Researcher: The target is a thioredoxin family protein from Domibacillus: MKTVESILEYTAKPKSALYVYTSMCGTCQVAGKMLDVVEAMNTDVPLQRININYYEEIAHRFEIESVPCLLLFEQSVLKKKIYAFQSVPYIYEEIRSL

The starting binder is an antibody Fv: VH: EVKLHQSGAELVNPGASVKISCKAPGYAFTSFNMEWVKQRPGHGLEWIGEINPQDGFTNYNEKFKDKATFTADTSSNTAYMQLSSLTSDDSAVYYCAKLSMLYWGQGTTVTVSS VL: DIELTQSPSSMYASLGERVTITCKASQDVLNLLNWFQQKPGKSPKTLIYHTTLLADGVPSRFSGSGSGQDYSLIISSLEFEDMGIYYCLQFYSDSYTFGGGTKLELK

The predicted pose of the binder on its target:
Amino acid sequence: MKTVESILEYTAKPKSALYVYTSMCGTCQVAGKMLDVVEAMNTDVPLQRININYYEEIAHRFEIESVPCLLLFEQSVLKKKIYAFQSVPYIYEEIRSL
Amino acid sequence: EVKLHQSGAELVNPGASVKISCKAPGYAFTSFNMEWVKQRPGHGLEWIGEINPQDGFTNYNEKFKDKATFTADTSSNTAYMQLSSLTSDDSAVYYCAKLSMLYWGQGTTVTVSS
Amino acid sequence: DIELTQSPSSMYASLGERVTITCKASQDVLNLLNWFQQKPGKSPKTLIYHTTLLADGVPSRFSGSGSGQDYSLIISSLEFEDMGIYYCLQFYSDSYTFGGGTKLELK
């Protein structure tokens, strides 16, 4: 995904997760590693990651207040916005139950 | 289930450079960092660093910051590690890995002649 | 850097024996710790990821446990094919580190 249009097209899937981060963010490193584990566990919900520095319109559109942030969509509708990742089991359940 | 394929063995002269490639499936290449690992006999496994293929951001182990240079080519789904100013201490097997080391490449042996 | 200390550095064990290998971290790694097996001439193979999760295709005799700074890999009943070197890895920090390895040999 390389454009705002392609990101919005991605969120139109029946279910999708969008992880939003920056490269100079310590807490994003840990959150990203938790998501690597969740990806390996297989949730049947696609996961994509974007560096917010290249997509400021996305931050504005979804009112992202800080990073890391996990956005959960159902057919273009933002259902959840998660800032506190807590643990791998917590994130796994939030994505799987979407 | 992410299969990583690395370039073949290298025999090189001291002071030269070498470039190792690692190809991943397209569906996995841009979504996860590519990790690089060194293994010498008697020295175990050492993390060299990583690259984010989406934006080219690199994070190097301080020990290797003047030795290794990472690049990524999203059009070919291939990551590269260049090792410069080779010495006998650089003779090792080098691995690429993805998804926080869940999947490993087959390894590339670099031998620096004396 | 987070230091990982594996114990023992090497061991001999008999077929059918229960084997435990430990990995102690110099600080809490929040269960972001993997275990690998490496046989001579081969790349590392992931056995356990995130402390307790068994990787695909790994026999159920392998298990992992731990939290905080203290982690273990357990082989419930040793088989001949389990000979090799075992490594732990923490991926919590932005500088990943491996344990020193545990060589497992048949008695």

Where does it sit?

Modeller: All structures and outcomes here are computed predictions, not assay results. Numbering is sequential along each chain; binder residues carry VH or VL, and the rest are the target's.

The site centres on a helix bearing charged K33, D36 and E39 beside nonpolar V30, V37, A40 and M41. VL covers K33 and the nonpolar patch, while VH meets D36, E39 and neighbouring strands and loops around Y21, S23, R49 and N51. The template, our best design so far, begins as this Fv.

Researcher: What is the net effect of VH L99Q + VL Y96E?

Modeller: A large net loss in predicted binding. In the template, VH L99 rests against D36 and A40, and VL Y96 lies along K33 and hydrogen-bonds to it. The candidate cannot be placed reliably, so contacts cannot show which mutation matters.

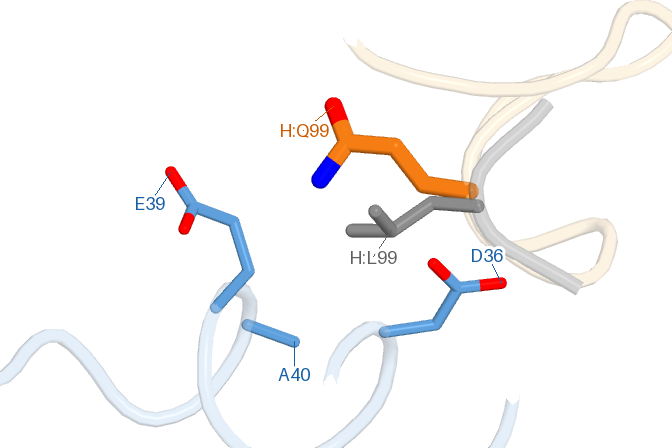
VH L99Q overlaid on the template pose near D36, E39 and A40, with the old side chain gray, the new orange and target residues blue. The close-ups each come from a single predicted structure, whose polar contacts are dashed; only those that persist from model to model count as bonds in the text.

Researcher: Evaluate the effect of VH S100R + VL Y92D on affinity.

Modeller: Predicted affinity falls sharply. VH S100 hydrogen-bonds to D36, and VL Y92 touches V30. Arginine could pair with aspartate but may be too bulky here; with no dependable pose, that remains a guess.

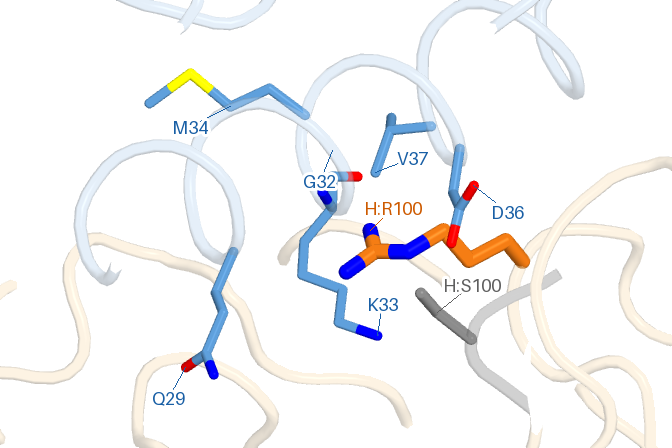
VH S100R overlaid on the template pose near K33, D36 and V37.

Researcher: Does VH F32H + VL L30Q weaken the interaction?

Modeller: No, the modelled interaction tightens, and this becomes the template. VH F32 leans on E39 and R49; histidine keeps a ring against E39 and adds a hydrogen bond to it. That plausibly explains the gain, since VL position 30 makes no lasting contact before or after, but neither mutation is tried alone.

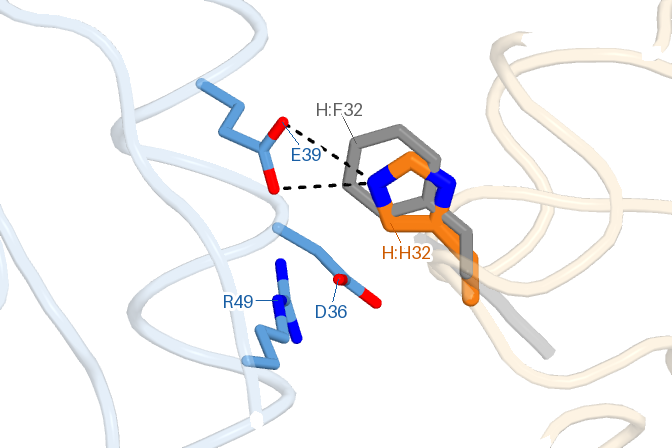
VH F32H beside D36, E39 and R49.

Researcher: How does VH N59L + VL L32V alter the interaction?

Modeller: It is predicted to be greatly diminished. VH N59 only grazes Q29, as VL L32 does V30 and V88, yet the candidate has no trustworthy placement. Such light contacts do not explain the loss.

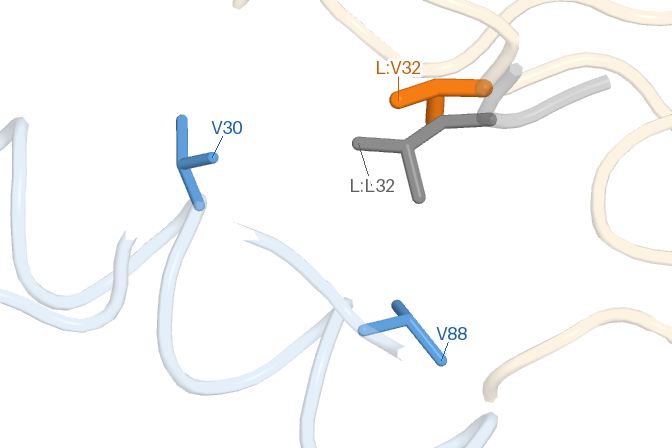
VL L32V overlaid on the template pose near V30 and V88.

Researcher: Is VH N52D + VL Y96E expected to increase affinity?

Modeller: No, a large decrease is expected. VH D52 keeps the hydrogen bond to Y21, and VL E96 and VH E50 gain salt bridges to K33. However, K33 loses its hydrogen bonds to the backbones of VL F91 and VL S93, and VL H50 leaves V37. The new charge pairing may draw the lysine out of a better arrangement.

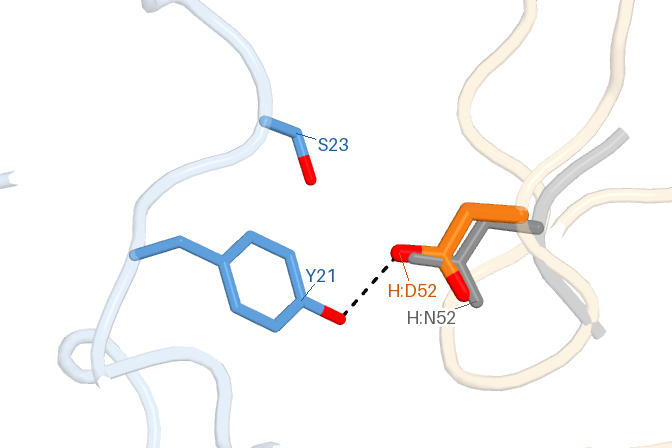
VH N52D beside Y21 and S23.

Researcher: What does VH H32K + VL F91Q do to binding overall?

Modeller: It brings a large computed loss. The mutations remove the histidine bonded to E39 and the phenyl ring lying against K33 and V37. No reliable pose emerges, but flexible polar chains may be poor substitutes for these rings.

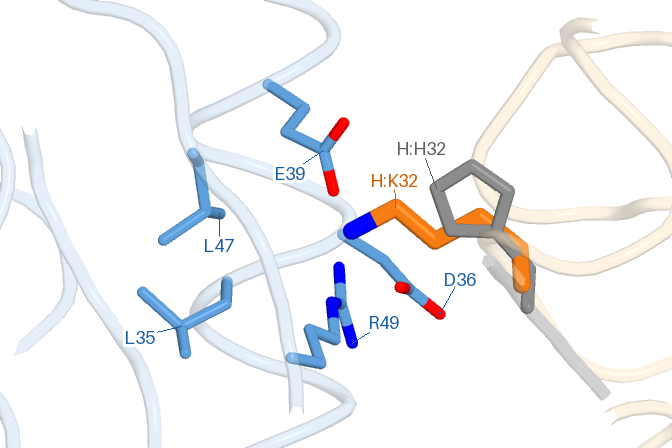
VH H32K overlaid on the template pose near D36, E39 and R49.

Researcher: How does affinity respond to VH L102A + VL Y49E?

Modeller: Modelled affinity drops steeply. The framework residue VL Y49 covers V37 and A40 and hydrogen-bonds to the A40 backbone, whereas glutamate hardly reaches either. VH position 102 only brushes A40 in both designs, so putting a charge in place of the ring on this nonpolar patch is the likelier cause.

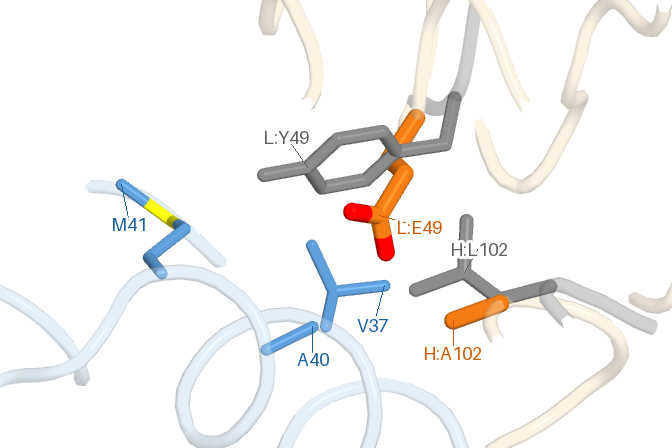
VL Y49E and VH L102A beside V37, A40 and M41.

Researcher: Does VH L99Y + VL H50N loosen the interaction?

Modeller: No, predicted binding is essentially unaffected, and the template stays. VH Y99 retains D36 and reaches E39, VL N50 keeps the histidine's contacts with V37 and V88, and VH H32 gains a hydrogen bond to R49. The extra contacts bring no evident benefit.

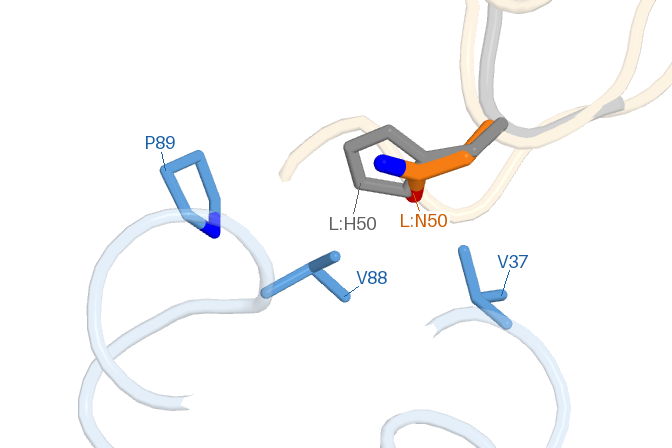
VL H50N beside V37, V88 and P89.

Researcher: State how VH L99H + VL F91D changes the interaction.

Modeller: It is much diminished in the prediction. VH L99 ordinarily touches D36, and VL F91 touches K33 and V37. The candidate's placement is uncertain, but aspartate probably cannot replace a ring against valine and the hydrocarbon stem of lysine.

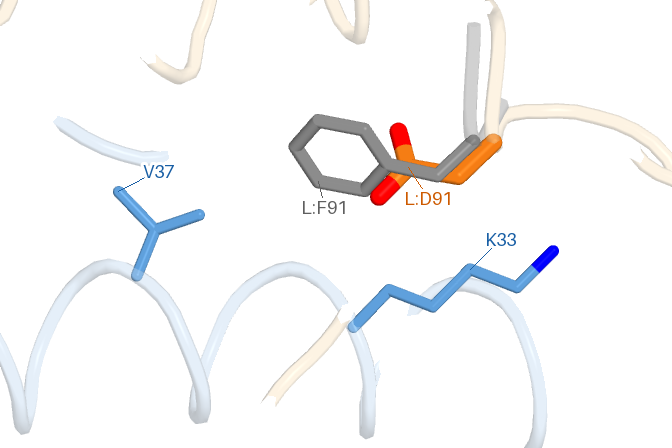
VL F91D beside K33 and V37.

Researcher: Should VH S100Q + VL Y92A raise affinity?

Modeller: No, a large decrease is expected. VH S100 hydrogen-bonds to D36 through both backbone and side chain; glutamine presses against D36 but keeps only a side-chain bond. VL position 92 trades a faint contact with V30 for one with K33. Either the lost backbone bond or the missing ring could be responsible.

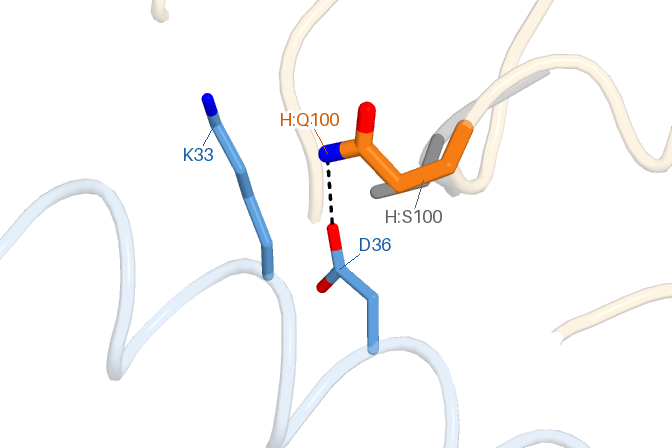
VH S100Q beside K33 and D36.

Researcher: What is the net effect of VH F57H + VL F91D?

Modeller: A heavy loss in predicted binding. VH F57 lies against S23 and M24, so the pair removes phenyl rings from separate parts of the interface, and no credible pose results. VL F91D again accompanies a loss, which casts suspicion on it without isolating it.

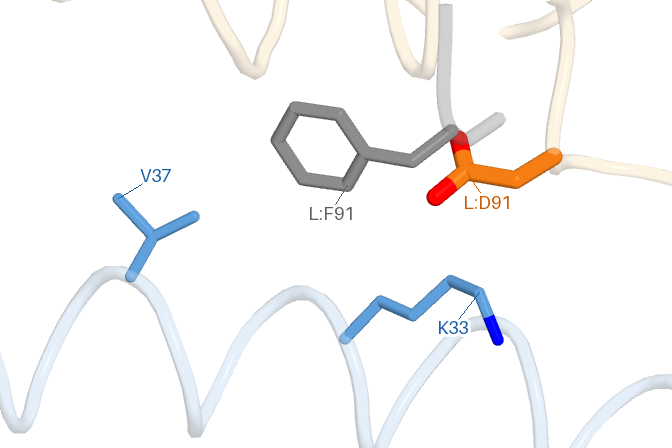
VL F91D with K33 and V37.

Researcher: Evaluate VH N52D + VH L99Q for affinity.

Modeller: Computed affinity increases, making this the template. VH D52 still bonds to Y21, while VH Q99 keeps leucine's contact with D36 and adds a hydrogen bond to its backbone. The backbones of VH S31 and VL Y92 also gain bonds to R49 and K33, respectively. Each mutation fares badly when paired with VL Y96E, which suggests that glutamate drives those losses.

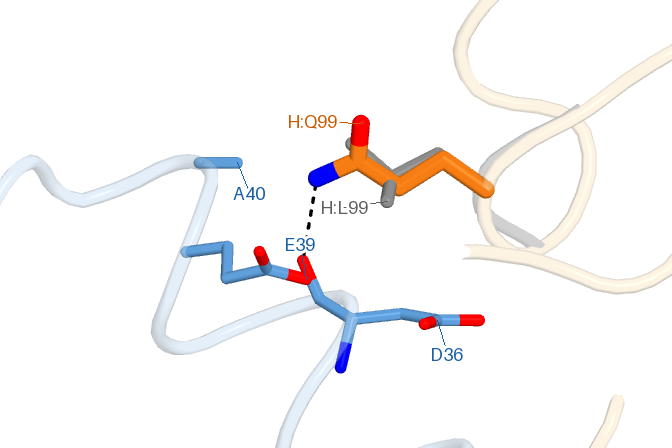
VH L99Q beside D36, E39 and A40.

Researcher: Does VL L32F + VL Y96P weaken the interaction?

Modeller: Yes, it is predicted to weaken. VL F32 reaches K33, M34, V37 and V88, far more than leucine does, but VL P96 gives up tyrosine's contact with K33. Losing that ring, or constraining the loop with proline, may outweigh the added packing.

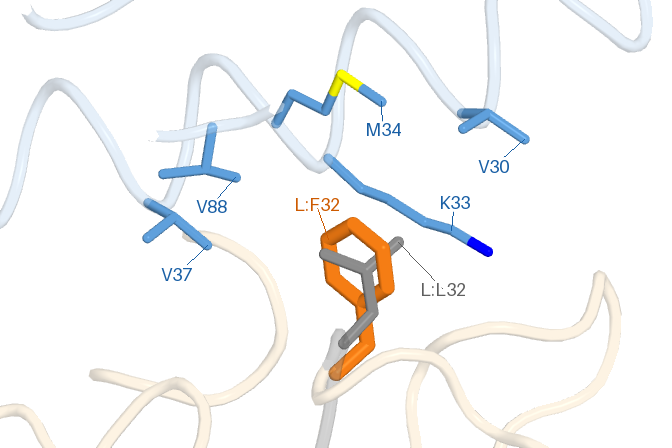
VL L32F among K33, M34, V37 and V88.

Researcher: How does VH Q99L + VH S100V alter the interaction?

Modeller: The modelled interaction is greatly diminished. Both positions lose their hydrogen bonds to D36, although leucine touches D36, E39 and A40 and packing grows elsewhere. Covering an aspartate while removing its polar partners is probably costly.

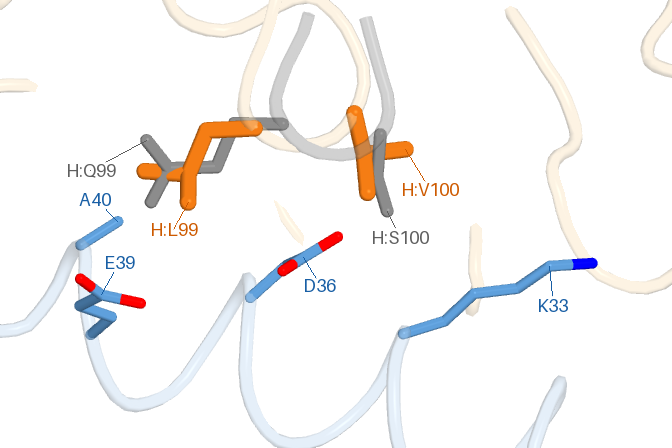
VH Q99L and VH S100V beside D36, E39 and A40.

Researcher: Is VH A28D + VH D52N expected to increase affinity?

Modeller: Yes, an increase is expected, and the candidate becomes the template. The restored VH N52 keeps the Y21 bond, and VH Q54 gains hydrogen bonds to Y21 and the N51 backbone. VH position 28 has no persistent contact either way. Neutral asparagine may settle its loop, or the new aspartate may act at a distance; the pair cannot separate these.

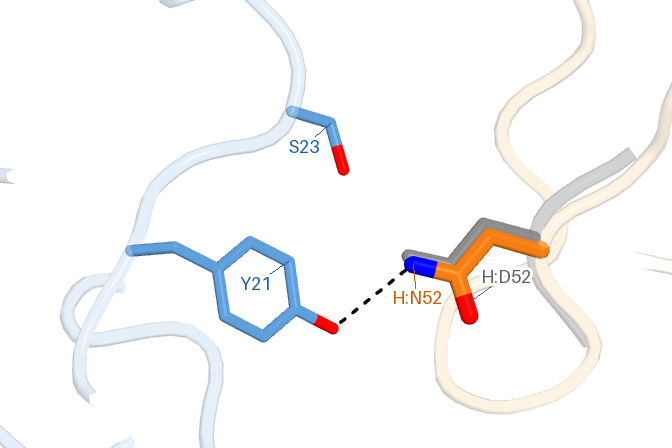
VH D52N beside Y21 and S23.

Researcher: What is the net effect of VH N52P + VL F91S?

Modeller: A large predicted loss in binding. Proline drops the Y21 hydrogen bond, VH Q54 loses its bonds to Y21 and the R49 backbone, and VH S31 loses its bond to R49. VL S91 merely skims K33 and leaves V37. Both a disturbed loop and the missing ring probably contribute.

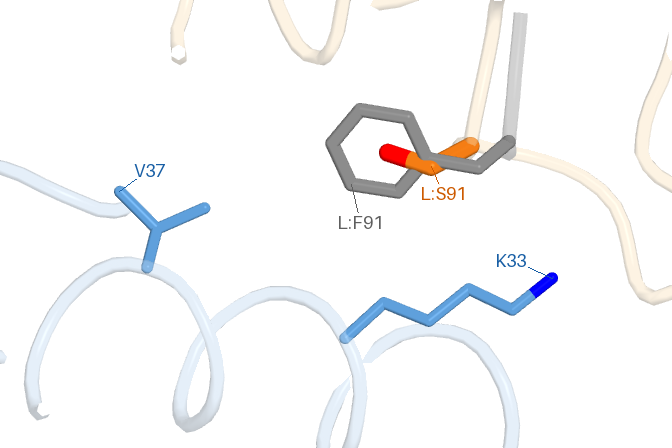
VL F91S beside K33 and V37.

Researcher: Which design is best overall?

Modeller: The template carrying VH A28D + VH F32H + VH L99Q + VL L30Q, which has a confidently modelled interface and is predicted to bind far better than the start: VH: EVKLHQSGAELVNPGASVKISCKAPGYDFTSHNMEWVKQRPGHGLEWIGEINPQDGFTNYNEKFKDKATFTADTSSNTAYMQLSSLTSDDSAVYYCAKQSMLYWGQGTTVTVSS VL: DIELTQSPSSMYASLGERVTITCKASQDVQNLLNWFQQKPGKSPKTLIYHTTLLADGVPSRFSGSGSGQDYSLIISSLEFEDMGIYYCLQFYSDSYTFGGGTKLELK

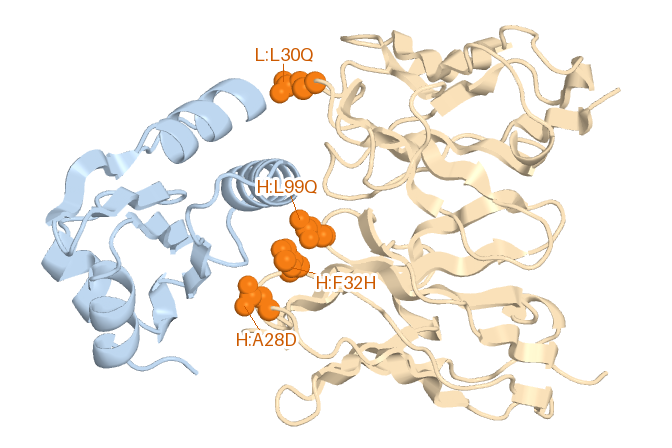
The final complex, with the target pale blue, the binder pale orange and side chains that differ from the start as orange spheres.

Researcher: What does this target want from a binder?

Modeller: The predictions favor neutral hydrogen-bonding partners for the helix's acids: histidine at VH 32 for E39, and glutamine at VH 99 with a small serine at VH 100 for D36. Around Y21, S23, R49 and N51, they favor the polar set VH N52, VH Q54 and VH D55, with VH F57 against M24. Aspartate also appears tolerated at VH 52, and leucine or tyrosine at VH 99.

Over K33, V37 and A40, they favor the aromatic rings of VL Y49, VL F91 and VL Y96, with the backbone of VL 91 to 93 holding the lysine. Because the mutations come in pairs, these preferences are inferences. They argue against replacing those rings with acids or small residues, enlarging VH S100, putting proline at VH 52 or VL 96, and trading established hydrogen bonds for salt bridges or extra packing.